Researcher: How does an antibody grip a surface where acidic and basic side chains sit among histidines and proline-bearing loops? That is the problem posed by this site on a cupin domain-containing protein from Halomonas.

The target sequence: MKNKILGKINRLDELPVYSPPGHSGTTNRRLVLAEEAEDFEMVHGSIAPGGEAEEHCHPDSYQAIYVLSGLAQVRLNGTDDYCCQAGDTINIPKGVKHFVKSVGETNLEMIIVYSPPISRQGA

The starting antibody Fv: VH: DVQLVESGGGLVQPGGSRKLSCAASGFDFEDYQMHWVRQAPEKGLEWVAYIGWSNATKYYADTVKGRFTISRDNPKNTLFLQMTSLRSEDTAMYYCARQRTIAGGLLWFIDVWGAGTTVTVSS VL: DIQLTQSPASLAVSLGQRVTISCRASESLLWLGLNYLQWYQQKPGQPPKLLIYAASNLESGVPARFSGSGSGTDFSLNIHPVEEDDIAMYFCQQSWKRPRTFGGGTKLEIK

Co-folded model of the target and the binder:
């Protein structure tokens, strides 16, 4: 039968690396592509100590960040500062200003979900 | 109608200090990230500093890091550049510049420049 | 740092002619279909003024004789027909990453 829907496994160390504009010290890998899932995308993000995602917002996408390891300084809502560590989830509704900085001695490692995908909004 | 007016330039001795101001009008100042950019006599343009929507996020060119401090007073619609330990190579026209963000937060660029104020560092 | 190389450094043309100014980036400026490259005009004694954003989008109030093209690492600003008011320096600028950098500039004169 044609059009069989197939699952697959991605191995992190085999996925392509990219660094978004407006970031410093960032190494990202796409885990779930917008073309595959359509309704969301998922990214593994790594930020070297002292690296940052510059303050920004996504007017049309919800962003969720789960911290795998390391320490994050996080600002939400333009003013509210938090320290986040492994096991914490950062929930960022559409339009909410946010800033993320790696402040530990090791890389900040994260799983990032966007719904709907931001990669299709640039096209 | 949108206007940026710099002031506070002038002659200063090496090792001296100077604080530049930029008065903003015709737009909601607190809604825009801001920059300082300089231009030495008969030279190109050099980005100097960035500030986010508040005093929380600031970035500097390596050539000025540790010597210059960007800040803003949102109630007064005013951007500042505090310069210390001035050197002859800091001699330039200093421009205040506004950043526009479009494409759902994905694209940013300078859209409005002030008239500039000259700083001359000379014995 | 991303280097932007403009050419030519200067040129002189007759009124009504076409001018093409090139800007080449040391790294690609393309992400998610967006090019992080702007063009600015600086007339003598004046601050820079935005002409083109995102490689090809004309800023409001800028005459249609200005246009931008290119993608990735190679970009062009086109002026046709050239008018007396176009005497200026022209700079490309990248907003991809810190530090923000500018091209060395192109001086346009009228013969």

Modeller: It has to match charges, satisfy polar groups and cover nonpolar patches together. All structures here are computed, and binding effects are predicted from those modelled interfaces, not measured. Numbering is sequential along each chain. Binder residues carry VH or VL, and the rest are the target's.

Researcher: The first step pairs VH S54T with VH T57L in CDR-H2. What happens?

Modeller: The pair ranks lower than the start, which remains the running best. VH S54 only grazes G78, while VH T57 hydrogen-bonds to R75. A leucine side chain cannot make that bond, a plausible cost, but the variant has no reliable pose to confirm it.

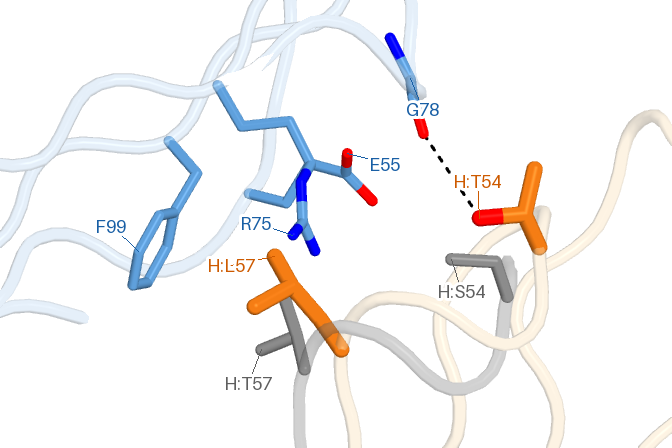
VH T57L and VH S54T near E55, R75, G78 and F99, with old side chains gray, new ones orange and target residues blue. The close-ups each come from a single predicted structure, whose polar contacts are dashed; some don't hold up in repeat predictions, and the text doesn't count them.

Researcher: What about VH T57S with VL Y36K in CDR-L1?

Modeller: That is a poorer predicted binder than the start. Serine keeps a hydroxyl that might reach R75, but lysine replaces an aromatic ring lying against P21 with a flexible, charged chain. The variant's placement is uncertain, and neither mutation can be blamed alone.

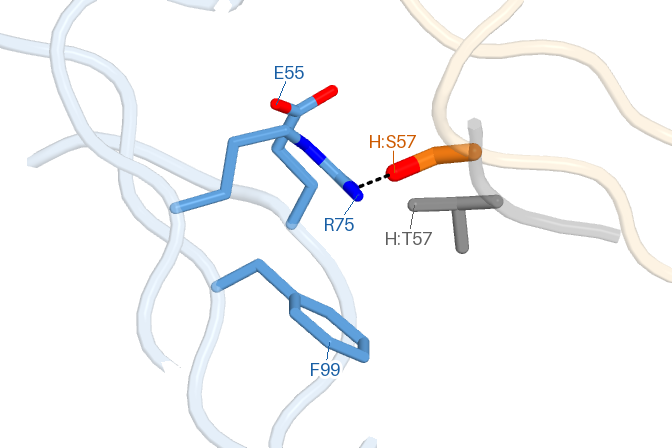
VH T57S beside E55, R75 and F99.

Researcher: And VH G105D with VH L106G, in CDR-H3?

Modeller: They come out behind in the prediction, so the start stands. VH G105 brushes C57 and P59, and VH L106 rests on Q121. Adding a charge while removing the leucine side chain may spoil that fit, though no dependable pose shows how.

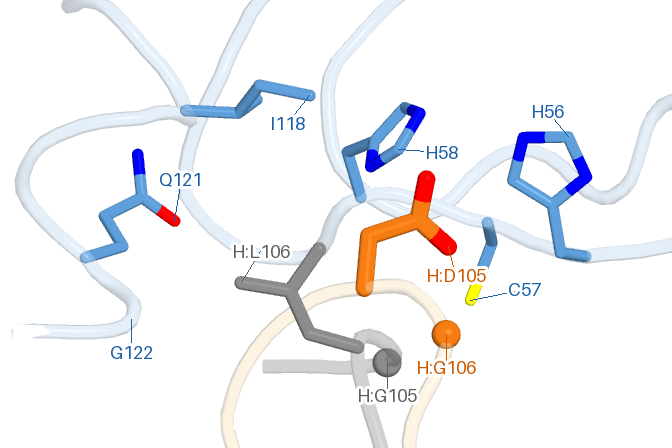
VH G105D and VH L106G, laid onto the earlier design's pose, near C57, H58, I118 and Q121.

Researcher: How do VH G52A and VH A56K fare in CDR-H2?

Modeller: They rank higher and become the running best. VH G52 has no stable contact, whereas alanine just reaches E55. VH A56 lies against R75 and bonds to it through the backbone. Lysine still lies against R75, and adds a hydrogen bond to the T79 backbone and a salt bridge with D81. These may outweigh having a positive charge beside R75, although the mutations are not tested separately.

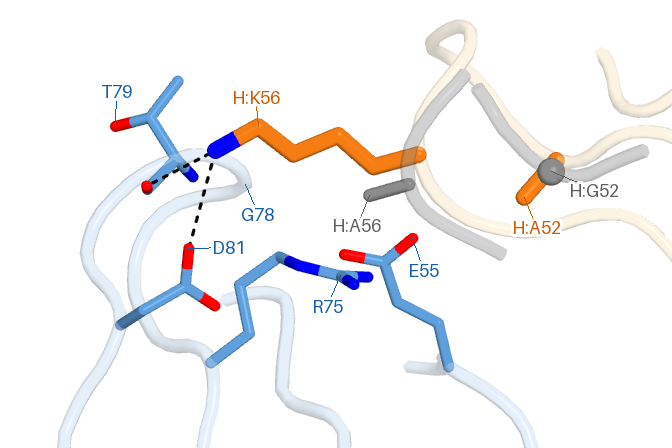
VH A56K and VH G52A with E55, R75, T79 and D81.

Researcher: On that design, what does VH G104N do in CDR-H3?

Modeller: It is predicted to stabilize the complex greatly, and is carried forward. Glycine only skims Q121 and the loop from C57 to D60. Asparagine settles against H58 and D60, bonds through its backbone to H58, and hydrogen-bonds to S61 and the D60 backbone. An amide both donates and accepts hydrogen bonds, which probably suits this polar loop without repelling its aspartate.

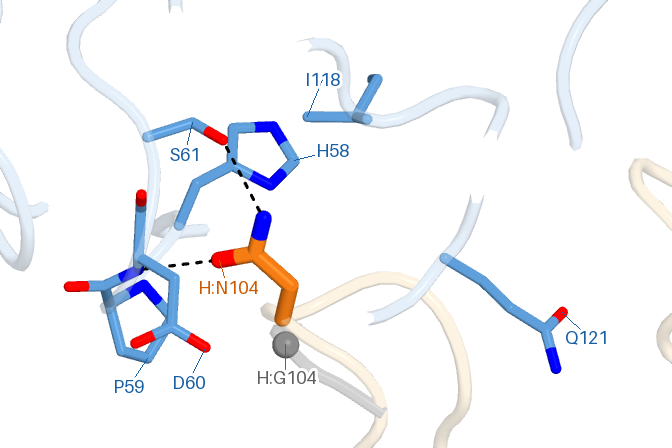
VH G104N among H58, P59, D60 and S61.

Researcher: Nearby, what comes of VH L106F?

Modeller: It is far inferior by the score and is dropped. Leucine contacts I118 and Q121, while phenylalanine keeps I118 but trades Q121 for P21 and H58. Elsewhere, VH W53 gains C57 and VH K56 loses a backbone hydrogen bond to R75. The rigid ring may shift the fit, but these contacts do not explain so large a loss.

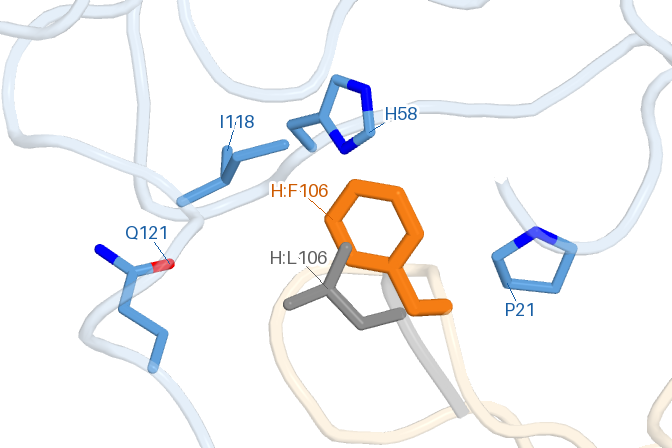
VH L106F with P21, H58, I118 and Q121.

Researcher: Take VH A103G in CDR-H3 with VL L32I in CDR-L1.

Modeller: The prediction is essentially level, and the running best stays. Neither alanine nor glycine at VH 103 holds a target contact, and both leucine and isoleucine at VL 32 lean on S119. VH L106 picks up H58 without evident benefit.

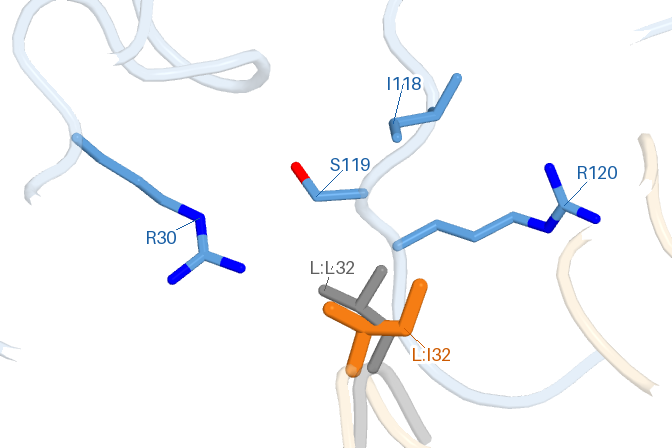
VL L32I near R30, I118, S119 and R120.

Researcher: Does VL L34Y, also in CDR-L1, change anything?

Modeller: It ranks about the same and is not kept. Leucine touches Q121, whereas tyrosine lies against R120, and VH L106 also lets go of Q121. This looks like an even exchange.

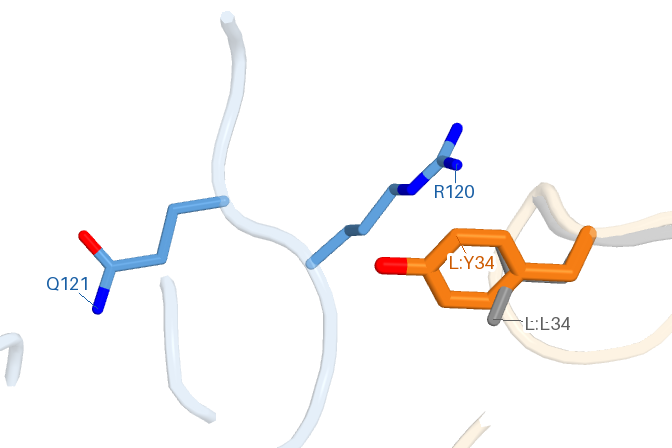
VL L34Y beside R120 and Q121.

Researcher: Suppose VL L32I comes with its neighbour VL W31F.

Modeller: That pair comes out ahead in the prediction and becomes the running best. Phenylalanine covers Y18, P20 and P21 as tryptophan does, so the smaller ring seems sufficient. Isoleucine keeps S119 and adds a backbone-to-backbone hydrogen bond with G122. VH L106 gains H58, while VL R100 loses its salt bridge with E54. The earlier level result involving VL L32I hints that the ring change matters, but no step isolates it.

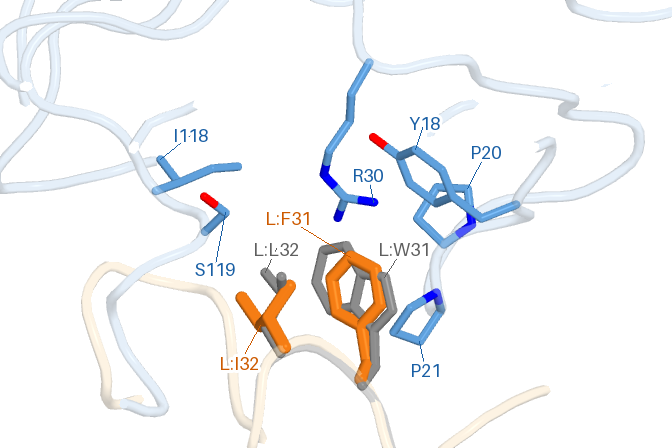
VL W31F and VL L32I with Y18, P20, P21 and S119.

Researcher: What follows from VH N104G together with VL I32D?

Modeller: A far poorer predicted binder, so both are discarded. Glycine retains only the backbone bond to H58, giving up the packing and the bonds to D60 and S61. Aspartate stays on S119 and forms a salt bridge with R30, but loses the G122 bond. VH W108 also leaves P21 and G22. Although VL R100 regains E54, the added salt bridges apparently cannot compensate.

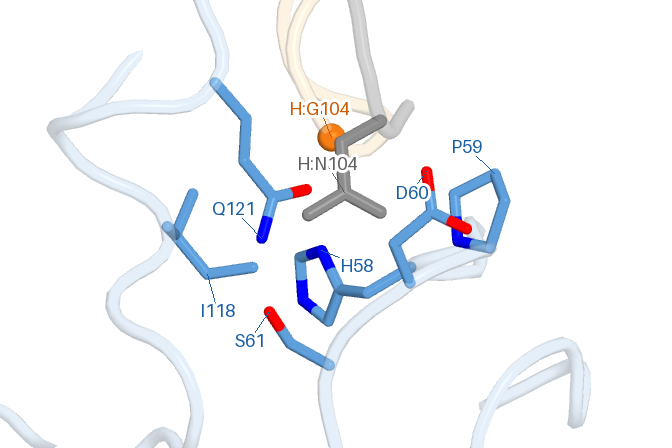
VH N104G near H58, D60, S61 and Q121.

Researcher: How about VH W108V in CDR-H3 with VL Y36N?

Modeller: They are predicted to destabilize the complex severely, and the running best holds. Tryptophan covers P21 and G22, and tyrosine also meets P21. Neither smaller replacement keeps a steady contact, though VL W96 gains P20. Aromatic faces stack well against proline, so opening this enclosure is the likely cost, with each mutation's share unknown.

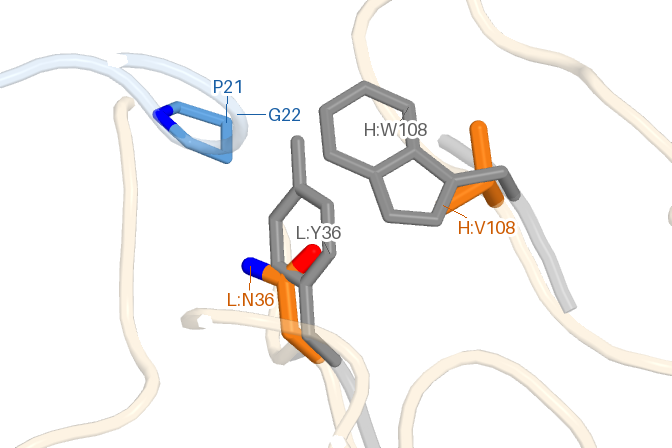
VH W108V and VL Y36N beside P21 and G22.

Researcher: And VL G33L with VL L34A, in CDR-L1?

Modeller: The variant ranks lower and is set aside. In the running best, VL G33 grazes G122 and VL L34 rests on it. Neither replacement engages the target, and VH L106 loses H58. Alanine is probably too short, and leucine one position earlier does not stand in.

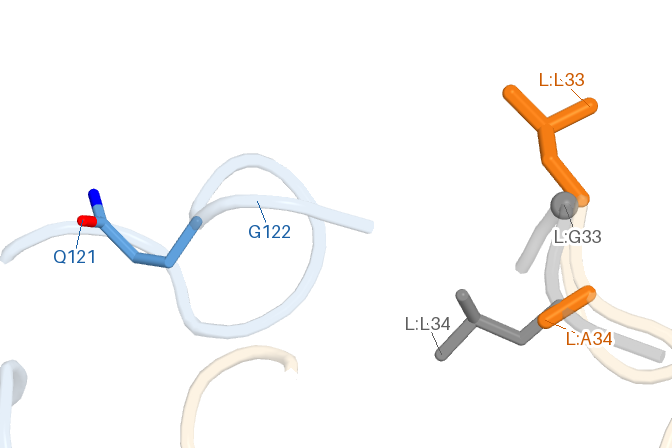
VL L34A and VL G33L near Q121 and G122.

Researcher: What does VH L106Y give?

Modeller: It is inferior by the score, so leucine stays. Tyrosine keeps H58 and I118 but loses Q121, while VH W53 gains C57. Both aromatic replacements lose Q121, which suggests that a branched aliphatic side chain fits this spot better.

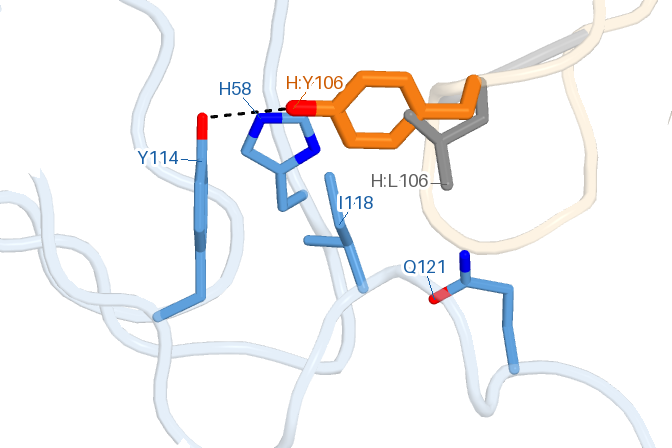
VH L106Y with H58, Y114, I118 and Q121.

Researcher: What if VH K56A and VH N104G are combined?

Modeller: They fall far behind in the prediction and are not adopted. Alanine still touches R75 but loses the backbone bond to it and the D81 salt bridge. Glycine again keeps only its backbone bond to H58. Removing the like charge beside R75, and a backbone bond gained between VL W96 and G22, apparently fail to offset these losses.

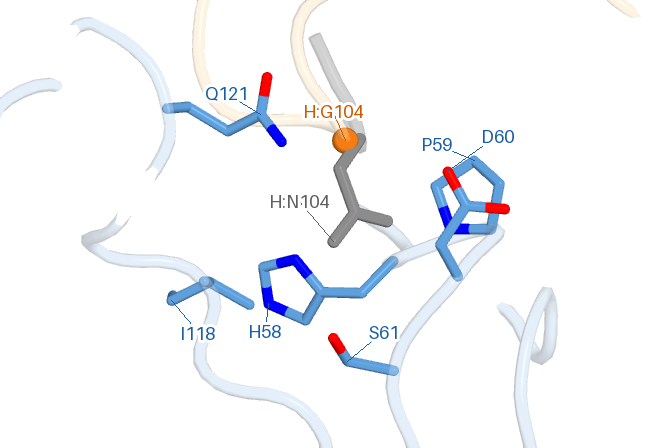
VH N104G beside H58, P59, D60 and S61.

Researcher: Which design is best overall?

Modeller: The one carrying VH G52A, VH A56K, VH G104N, VL W31F and VL L32I. It ranks far higher than the start, and its interface is predicted with confidence.

Its sequence: VH: DVQLVESGGGLVQPGGSRKLSCAASGFDFEDYQMHWVRQAPEKGLEWVAYIAWSNKTKYYADTVKGRFTISRDNPKNTLFLQMTSLRSEDTAMYYCARQRTIANGLLWFIDVWGAGTTVTVSS VL: DIQLTQSPASLAVSLGQRVTISCRASESLLFIGLNYLQWYQQKPGQPPKLLIYAASNLESGVPARFSGSGSGTDFSLNIHPVEEDDIAMYFCQQSWKRPRTFGGGTKLEIK

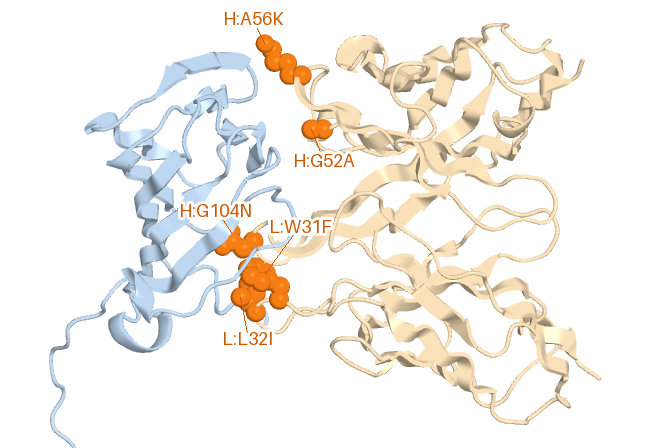
The whole final complex, with the target pale blue, the binder pale orange and side chains that differ from the start as orange spheres.

Researcher: So what does this target want from a binder?

Modeller: The predictions most clearly favor asparagine at VH 104, hydrogen-bonding into the loop from H58 to S61. They also favor leucine at VH 106 against H58, I118 and Q121, and aromatic rings around P21 from VH W108, VL Y36 and VL F31. Paired mutations support lysine at VH 56 reaching D81, threonine at VH 57 bonding to E55 and R75, and nonpolar bulk at VL 32 and VL 34 along S119 to G122. VH W53, VH Y59, VL W96 and the salt bridge from VL R98 to E54 complete the modelled interface, but are untested.

The predictions disfavor glycine at VH 104, phenylalanine or tyrosine at VH 106, and stripping the rings from around P21. Nor do they reward a new salt bridge when close packing and hydrogen bonds are lost alongside it.